Q: The target is a bacterial virulence protein of the RhuM family, perhaps a single domain of it, with this sequence: MENKTYILIYQLEDGKTKIDVRLENETVWMTQKAIAELYQKGVITINEHIKNIYAEGELEENRTIRENRIVQTEGNREVERTVRFYDLELIIAVGYRVRSSRGTQFRRWATERLNEYLVKVDCQH

The starting design is a 65-residue minibinder: EKKFSERKKEALYFIVQTFFSIFRRKLNSGNPPYLLVFFNGEWEKIESSEDLEKFFEKFLEEIKQ

In silico complex, binder last:
């Protein structure tokens, strides 16, 4: 299980939109677009939540962001782009701020785990 | 450390189940989506409910470890 990588790419009905979710080192990494799809919100809204999370000091950028190069086809050429991925802690933090049906589903799931995992922040060792 | 690993597994399960639920709902649409998965060094294309269930079984086996 250690150091295994899975990538989930969900192709939307329009045939153009791809969602990239990566599981590495026992955590999850998602782009802003993937987070937006997860929570049923626009990318602009997700970006605003992310900025506020960092500005308020809830999480540190250097611990919750990484950048990967990916290859994208643009016209008849392949182009490498640096894409920012956000880790599981950031994804969870966004979930607490999002007002959508999936945001509500996330918070209910998180509430069910409060006694076990997510609320045990004070029990982190 | 193990408690954090369990939280990661449960959050991962939620995220994957959410995307599978979206995909499953759209399989019967007139222009269904597909899912590309990179798993254990190989790409798989999931286009049907049967493909999805087979992959989900493999995914569950992996995260139990």
């Amino acid at each position: 299980m250690e150091n295994k990588t899975y990538i989930l790419i969900y192709q939307l009905e329009d045939g153009k939109t791809k969602i990239d979710v990566r599981l590495e080192n026992e955590t999850v990494w998602m782009t802003q677009k993937a987070i937006a799809e997860l929570y049923q919100k626009g990318v602009i809204t997700i970006n605003e939540h992310i900025k506020n999370i960092y500005a308020e000091g809830e999480l540190e950028e250097n611990r919750t962001i990484r950048e990967n190069r990916i290859v994208q086809t643009e016209g008849n050429r392949e182009v490498e782009r640096t894409v920012r991925f956000y880790d599981l802690e950031l994804i969870i933090a966004v979930g607490y701020r999002v007002r959508s049906s999936r945001g509500t589903q996330f918070r209910r799931w998180a509430t069910e785990r409060l006694n076990e995992y997510l609320v045990k922040v004070d029990c982190q060792h | 450390e193990k408690k954090f690993s369990e939280r990661k597994k449960e959050a991962l399960y939620f995220i994957v189940q959410t995307f599978f639920s979206i995909f499953r709902r759209k399989l019967n649409s007139g222009n269904p989506p597909y899912l590309l998965v990179f798993f254990n060094g190989e790409w798989e294309k999931i286009e049907s409910s049967e493909d999805l269930e087979k992959f989900f079984e493999k995914f569950l086996e992996e995260i139990k470890q």

How does it sit on the target?

A: It has two helices and a pair of strands, but the model finds no reliable placement for it. All structures and effects on binding here are computed estimates, not measurements.

Q: What does Phe14Arg/Glu62Gln/Ile63Tyr do to the binder?

A: These residues, one in the first helix and two in the second, have no established contacts. The variant is inferior by the score and still has no settled position, so contacts cannot explain why. The starting design remains the baseline.

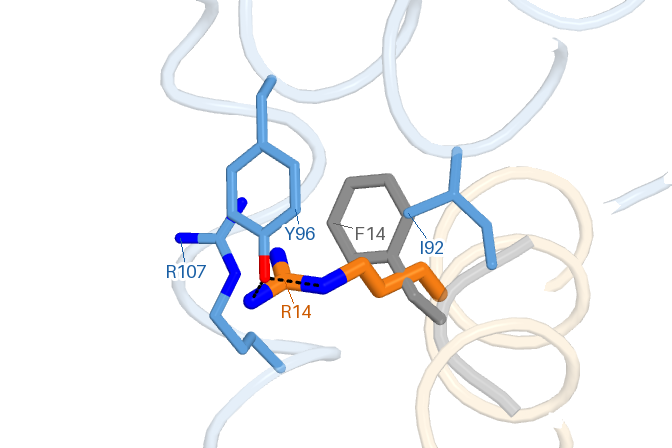
Phe14Arg near target Ile92, Tyr96 and Arg107, with the old binder laid onto the new pose, the old side chain gray, the new one orange and target residues blue. Only one of the repeated predictions is pictured each time, with dashes for its possible hydrogen bonds; the text goes by what most predictions agree on, which may be fewer bonds.

Q: And Phe4Glu/Arg7Gly/Glu62His?

A: These helix positions also lack known partners. The score is about level and the placement still uncertain, so the baseline stays.

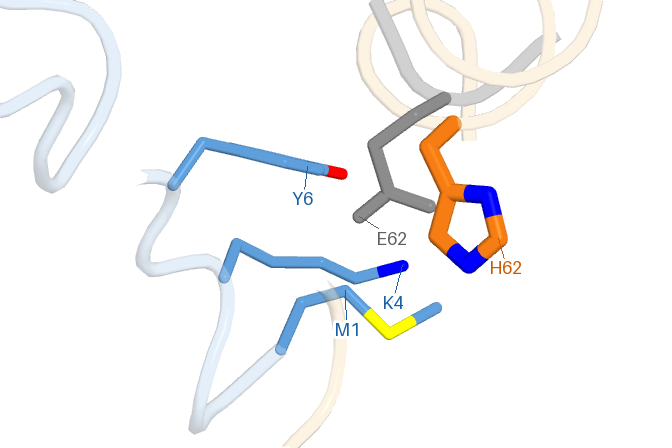
Glu62His with target Met1, Lys4 and Tyr6.

Q: What about Glu10Asp, in the first helix?

A: Glu10 has no dependable contact, and the prediction is essentially unchanged. Shortening the acid does not settle the binder, and the substitution is set aside.

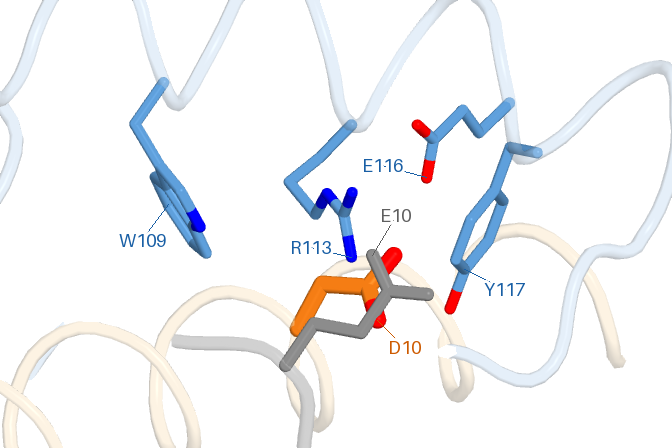
Glu10Asp with target Trp109, Arg113, Glu116 and Tyr117.

Q: How does Thr18Ala/Phe23Ile/Asn31Asp fare?

A: Thr18 and Phe23 lie in the first helix and Asn31 in the following loop, all without clear partners. The variant scores much like the baseline and is not kept. With the binder still unplaced, this says little about these positions.

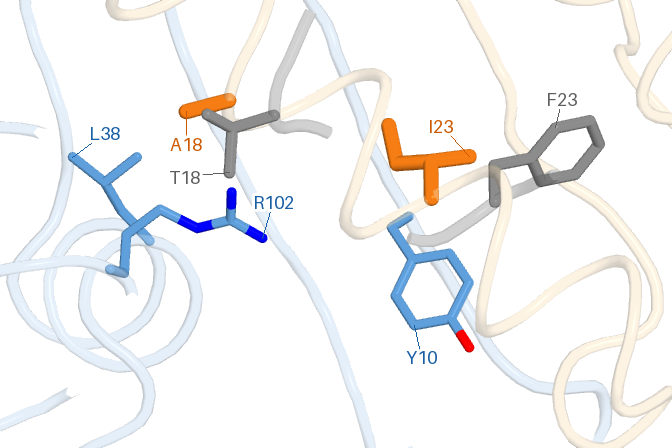
Thr18Ala/Phe23Ile with target Tyr10, Leu38 and Arg102.

Q: What happens with Phe19Ile/Leu36Arg?

A: Neither Phe19, in the first helix, nor Leu36, in the first strand, has a defined contact. The modelled interface improves, and this becomes the baseline. The binder now docks: its Ile19 rests against target Val21 and Met30, and its Arg36 forms a backbone hydrogen bond with target Ile9, as paired strands do. The smaller isoleucine may suit that hydrophobic patch, and arginine an exposed strand face, but their contributions cannot be separated.

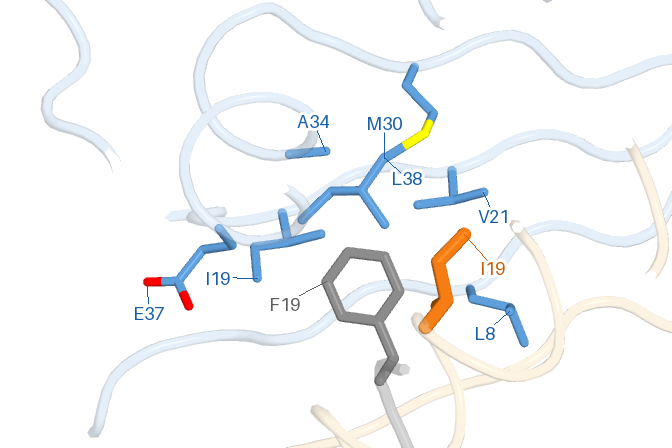
Phe19Ile with target Leu8, Ile19, Val21, Met30 and Leu38.

Q: And Arg36Trp/Trp43Leu?

A: Binder Arg36 pairs with target Ile9, while Trp43, in the second strand, covers target Ile7 and Ile9. By the model, the variant is less likely to bind, and it is dropped. The defined pose disappears. Leucine may cover those isoleucines poorly, or tryptophan may crowd position 36.

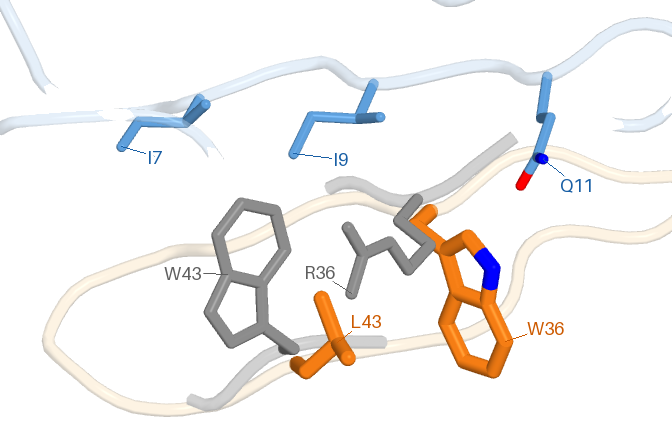
Arg36Trp/Trp43Leu with target Ile7, Ile9 and Gln11.

Q: What does Phe59Leu do in the second helix?

A: Phe59 lies against target Tyr6 and Leu23. The variant is superior by the score and is carried forward. Leucine keeps both partners, so the contacts do not explain the gain, though a smaller hydrophobic side chain may fit more comfortably.

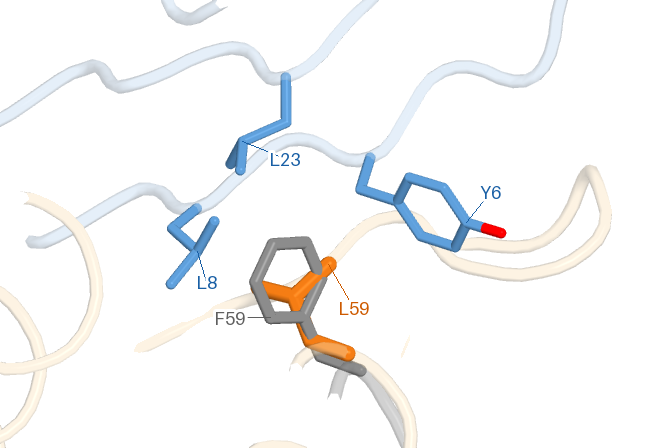
Phe59Leu with target Tyr6, Leu8 and Leu23.

Q: What about Glu10Met?

A: In this baseline, Glu10 only grazes target Trp109 and Arg113. The modelled interface deteriorates, so glutamate stays. Yet methionine packs against both, and binder Ile15 gains contact with target Leu38. Perhaps a negative charge near the target's Arg113 is worth more than the added packing.

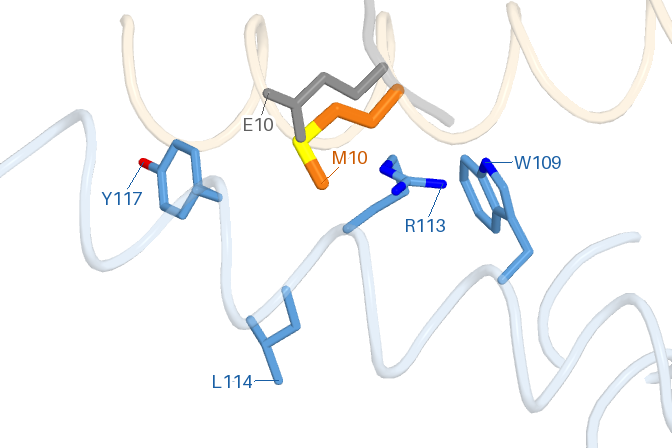
Glu10Met with target Trp109, Arg113, Leu114 and Tyr117.

Q: How does Leu59Pro fare?

A: Leu59 touches target Tyr6 and Leu23. The model finds this variant less likely to bind, and leucine is retained. The binder no longer docks reliably. Proline lacks the backbone hydrogen a helix needs, so it probably distorts the second helix while also removing hydrophobic bulk.

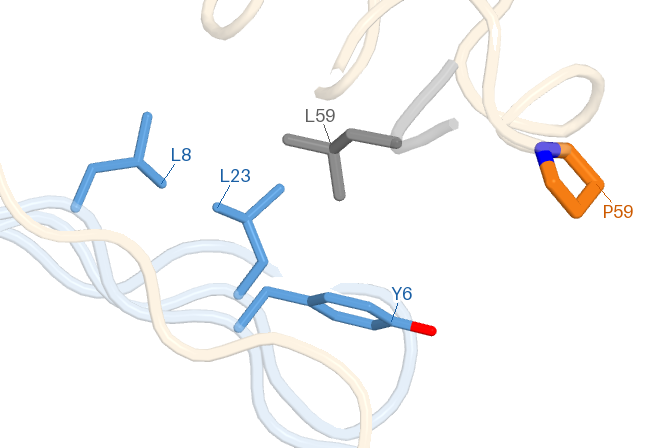
Leu59Pro, laid onto the earlier design's pose, with target Tyr6, Leu8 and Leu23.

Q: And Phe23Tyr/Arg36Lys?

A: Binder Phe23 nestles among target Leu8, Tyr10 and Ile19, and Arg36 pairs with target Ile9. The result is inferior by the score and is discarded. Again the placement becomes uncertain. A hydroxyl may be unwelcome in that largely hydrophobic site, but the lysine could also be responsible.

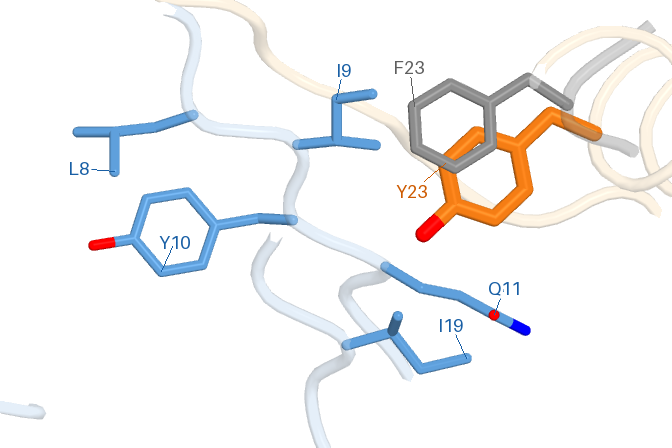
Phe23Tyr with target Leu8, Tyr10 and Ile19.

Q: What happens with Phe14Tyr?

A: Phe14 leans on Gln105, Phe106 and Trp109 in a target helix. This variant is more likely to bind, by the model, and becomes the baseline. Tyrosine gives up the Gln105 contact, keeps both aromatic partners and hydrogen-bonds to the backbone of target Phe106. The likely benefit is a polar anchor added to the ring packing.

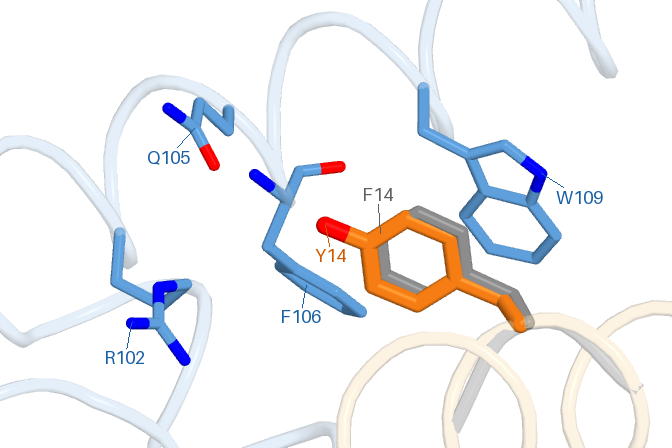
Phe14Tyr with target Arg102, Gln105, Phe106 and Trp109.

Q: What about Glu10Asp/Lys26Asp/Asp51Glu?

A: Glu10 brushes target Trp109 and Arg113. Lys26, late in the first helix, touches target Tyr10 and forms a salt bridge with target Glu37, but sits near the like charge of target Lys18. Asp51, in the second helix, has no lasting target contact.

The modelled interface improves greatly, and all three substitutions are kept. Asp10 packs against target Trp109 and Arg113. Asp26 loses the salt bridge and the repulsion, and hydrogen-bonds to target Tyr10 while still packing on it. Glu51 stays clear of the target, and binder Val16 gains contact with target Leu23. The charge reversal is a plausible cause, but it is not isolated, and Glu10Asp alone was neutral only in an undocked design.

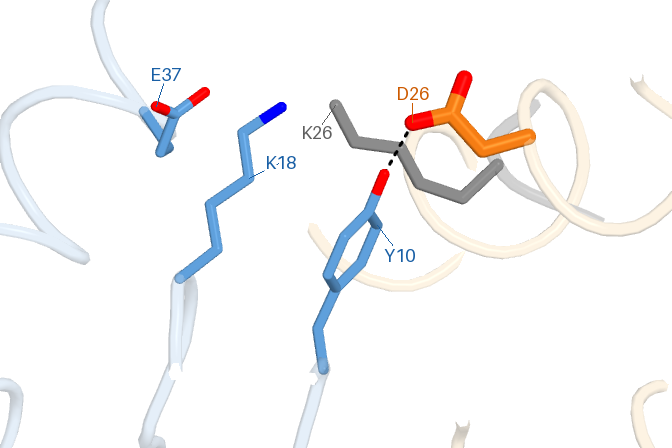
Lys26Asp with target Tyr10, Lys18 and Glu37.

Q: And Ile15Val/Phe23Tyr/Tyr34Glu?

A: Ile15, in the first helix, lightly touches target Val28, Met30, Leu38, Leu88 and Ile91. Phe23 sits among target Leu8, Tyr10 and Ile19. Tyr34, in the first strand, makes a backbone hydrogen bond with target Gln11 and packs against target Glu13.

The variant is far inferior by the score, and the baseline stands. Val15 and Tyr23 keep the same neighbours, while Glu34 keeps the backbone bond but loses the packing. Binder Leu35, Arg36 and Phe38 also lose their packing on target Tyr10, Ile9 and Thr5, respectively. The strand seems to loosen, perhaps because Glu34 repels target Glu13, though any of the three substitutions could contribute.

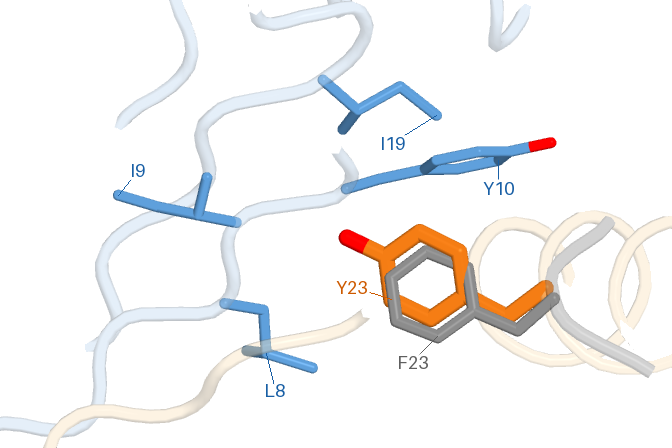
Phe23Tyr with target Leu8, Ile9, Tyr10 and Ile19.

Q: What does Pro32Leu do?

A: Pro32, in the loop before the first strand, has no steady contact with the target. The modelled interface deteriorates sharply, so proline stays. Leucine makes no steady contact either, but others shift. Binder Leu12 trades target Thr27 for Leu23, and binder Phe56 reaches target Leu8, while binder Val16 and Arg36 stop packing on target Leu23 and Ile9. Proline probably stiffens the loop that holds helix and strand in alignment.

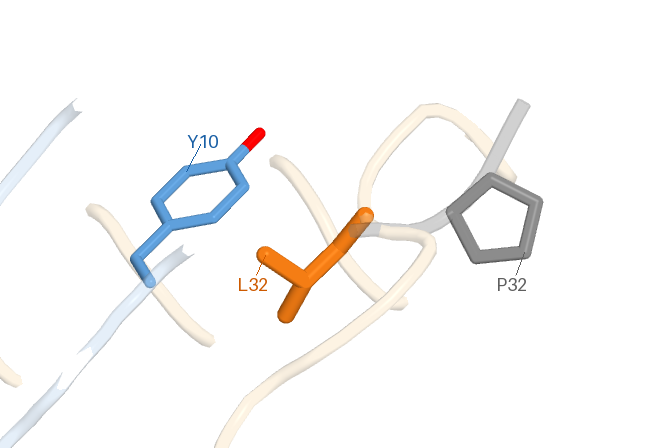
Pro32Leu with target Tyr10.

Q: How about Arg7Pro?

A: Arg7, early in the first helix, just skims target Tyr117. The score holds about steady, and the baseline is unchanged. Proline loses that faint contact, which apparently matters little, and a distortion may be easier to absorb near the start of a helix.

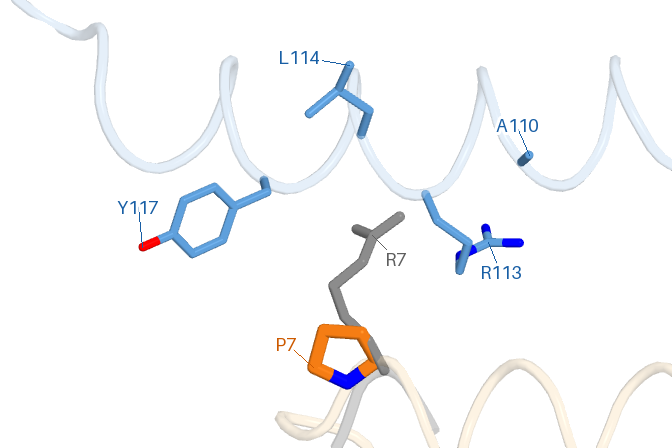
Arg7Pro with target Arg113, Leu114 and Tyr117.

Q: And Phe23Leu?

A: Phe23 spans target Leu8, Tyr10 and Ile19. By the model, the variant is much less likely to bind, and it is not kept. Leucine misses target Ile19, and binder Leu59 loses target Leu8. Binder Ile15 and Ile19 gain packing on target Leu38 and Met30, and Asp26 forms a salt bridge with target Lys18, but these do not compensate. The site seems to need the reach of a flat aromatic ring.

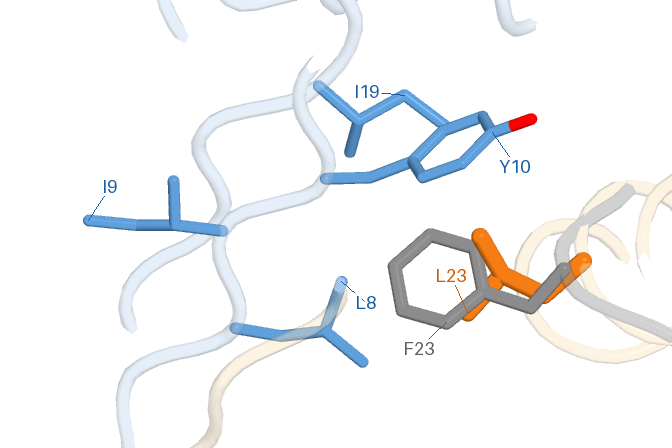
Phe23Leu with target Leu8, Ile9, Tyr10 and Ile19.

Q: Which design is best overall?

A: The one carrying Glu10Asp/Phe14Tyr/Phe19Ile/Lys26Asp/Leu36Arg/Asp51Glu/Phe59Leu. It is far superior to the start by the score, and its predicted interface is confident.

Its sequence is: EKKFSERKKDALYYIVQTIFSIFRRDLNSGNPPYLRVFFNGEWEKIESSEELEKFFEKLLEEIKQ

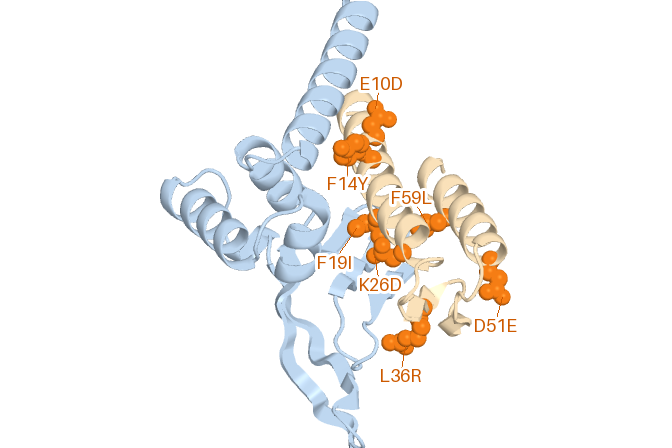
The whole final complex, with the target pale blue, the binder pale orange and side chains that differ from the start as orange spheres.

Q: What does this target want from a binder?

A: The predictions favor a strand paired along an exposed target strand, with helices covering the hydrophobic surface alongside. Binder Tyr34, Arg36 and Phe38 make backbone hydrogen bonds with target Gln11, Ile9 and Ile7, while binder Trp43 covers both isoleucines.

In the first helix, they favor phenylalanine at 23 against target Leu8, Tyr10 and Ile19, and tyrosine at 14 for packing and a hydrogen bond at target Phe106. Less certainly, since these arrive with other substitutions, they favor isoleucine at 19 against target Val21, aspartate at 26 beside target Tyr10, and a short acid at 10 near target Arg113. In the second helix, leucine suits 59, against target Tyr6 and Leu8, and Glu62 forms a salt bridge with target Lys4.

The predictions argue against leucine at 23 or 32, methionine at 10 and proline at 59. Tyrosine at 23, glutamate at 34 and replacements for Arg36 or Trp43 are suspect too, though they appear only in combinations. Added contacts do not guarantee better predicted binding, and a residue away from the target, such as binder Pro32, can still matter greatly.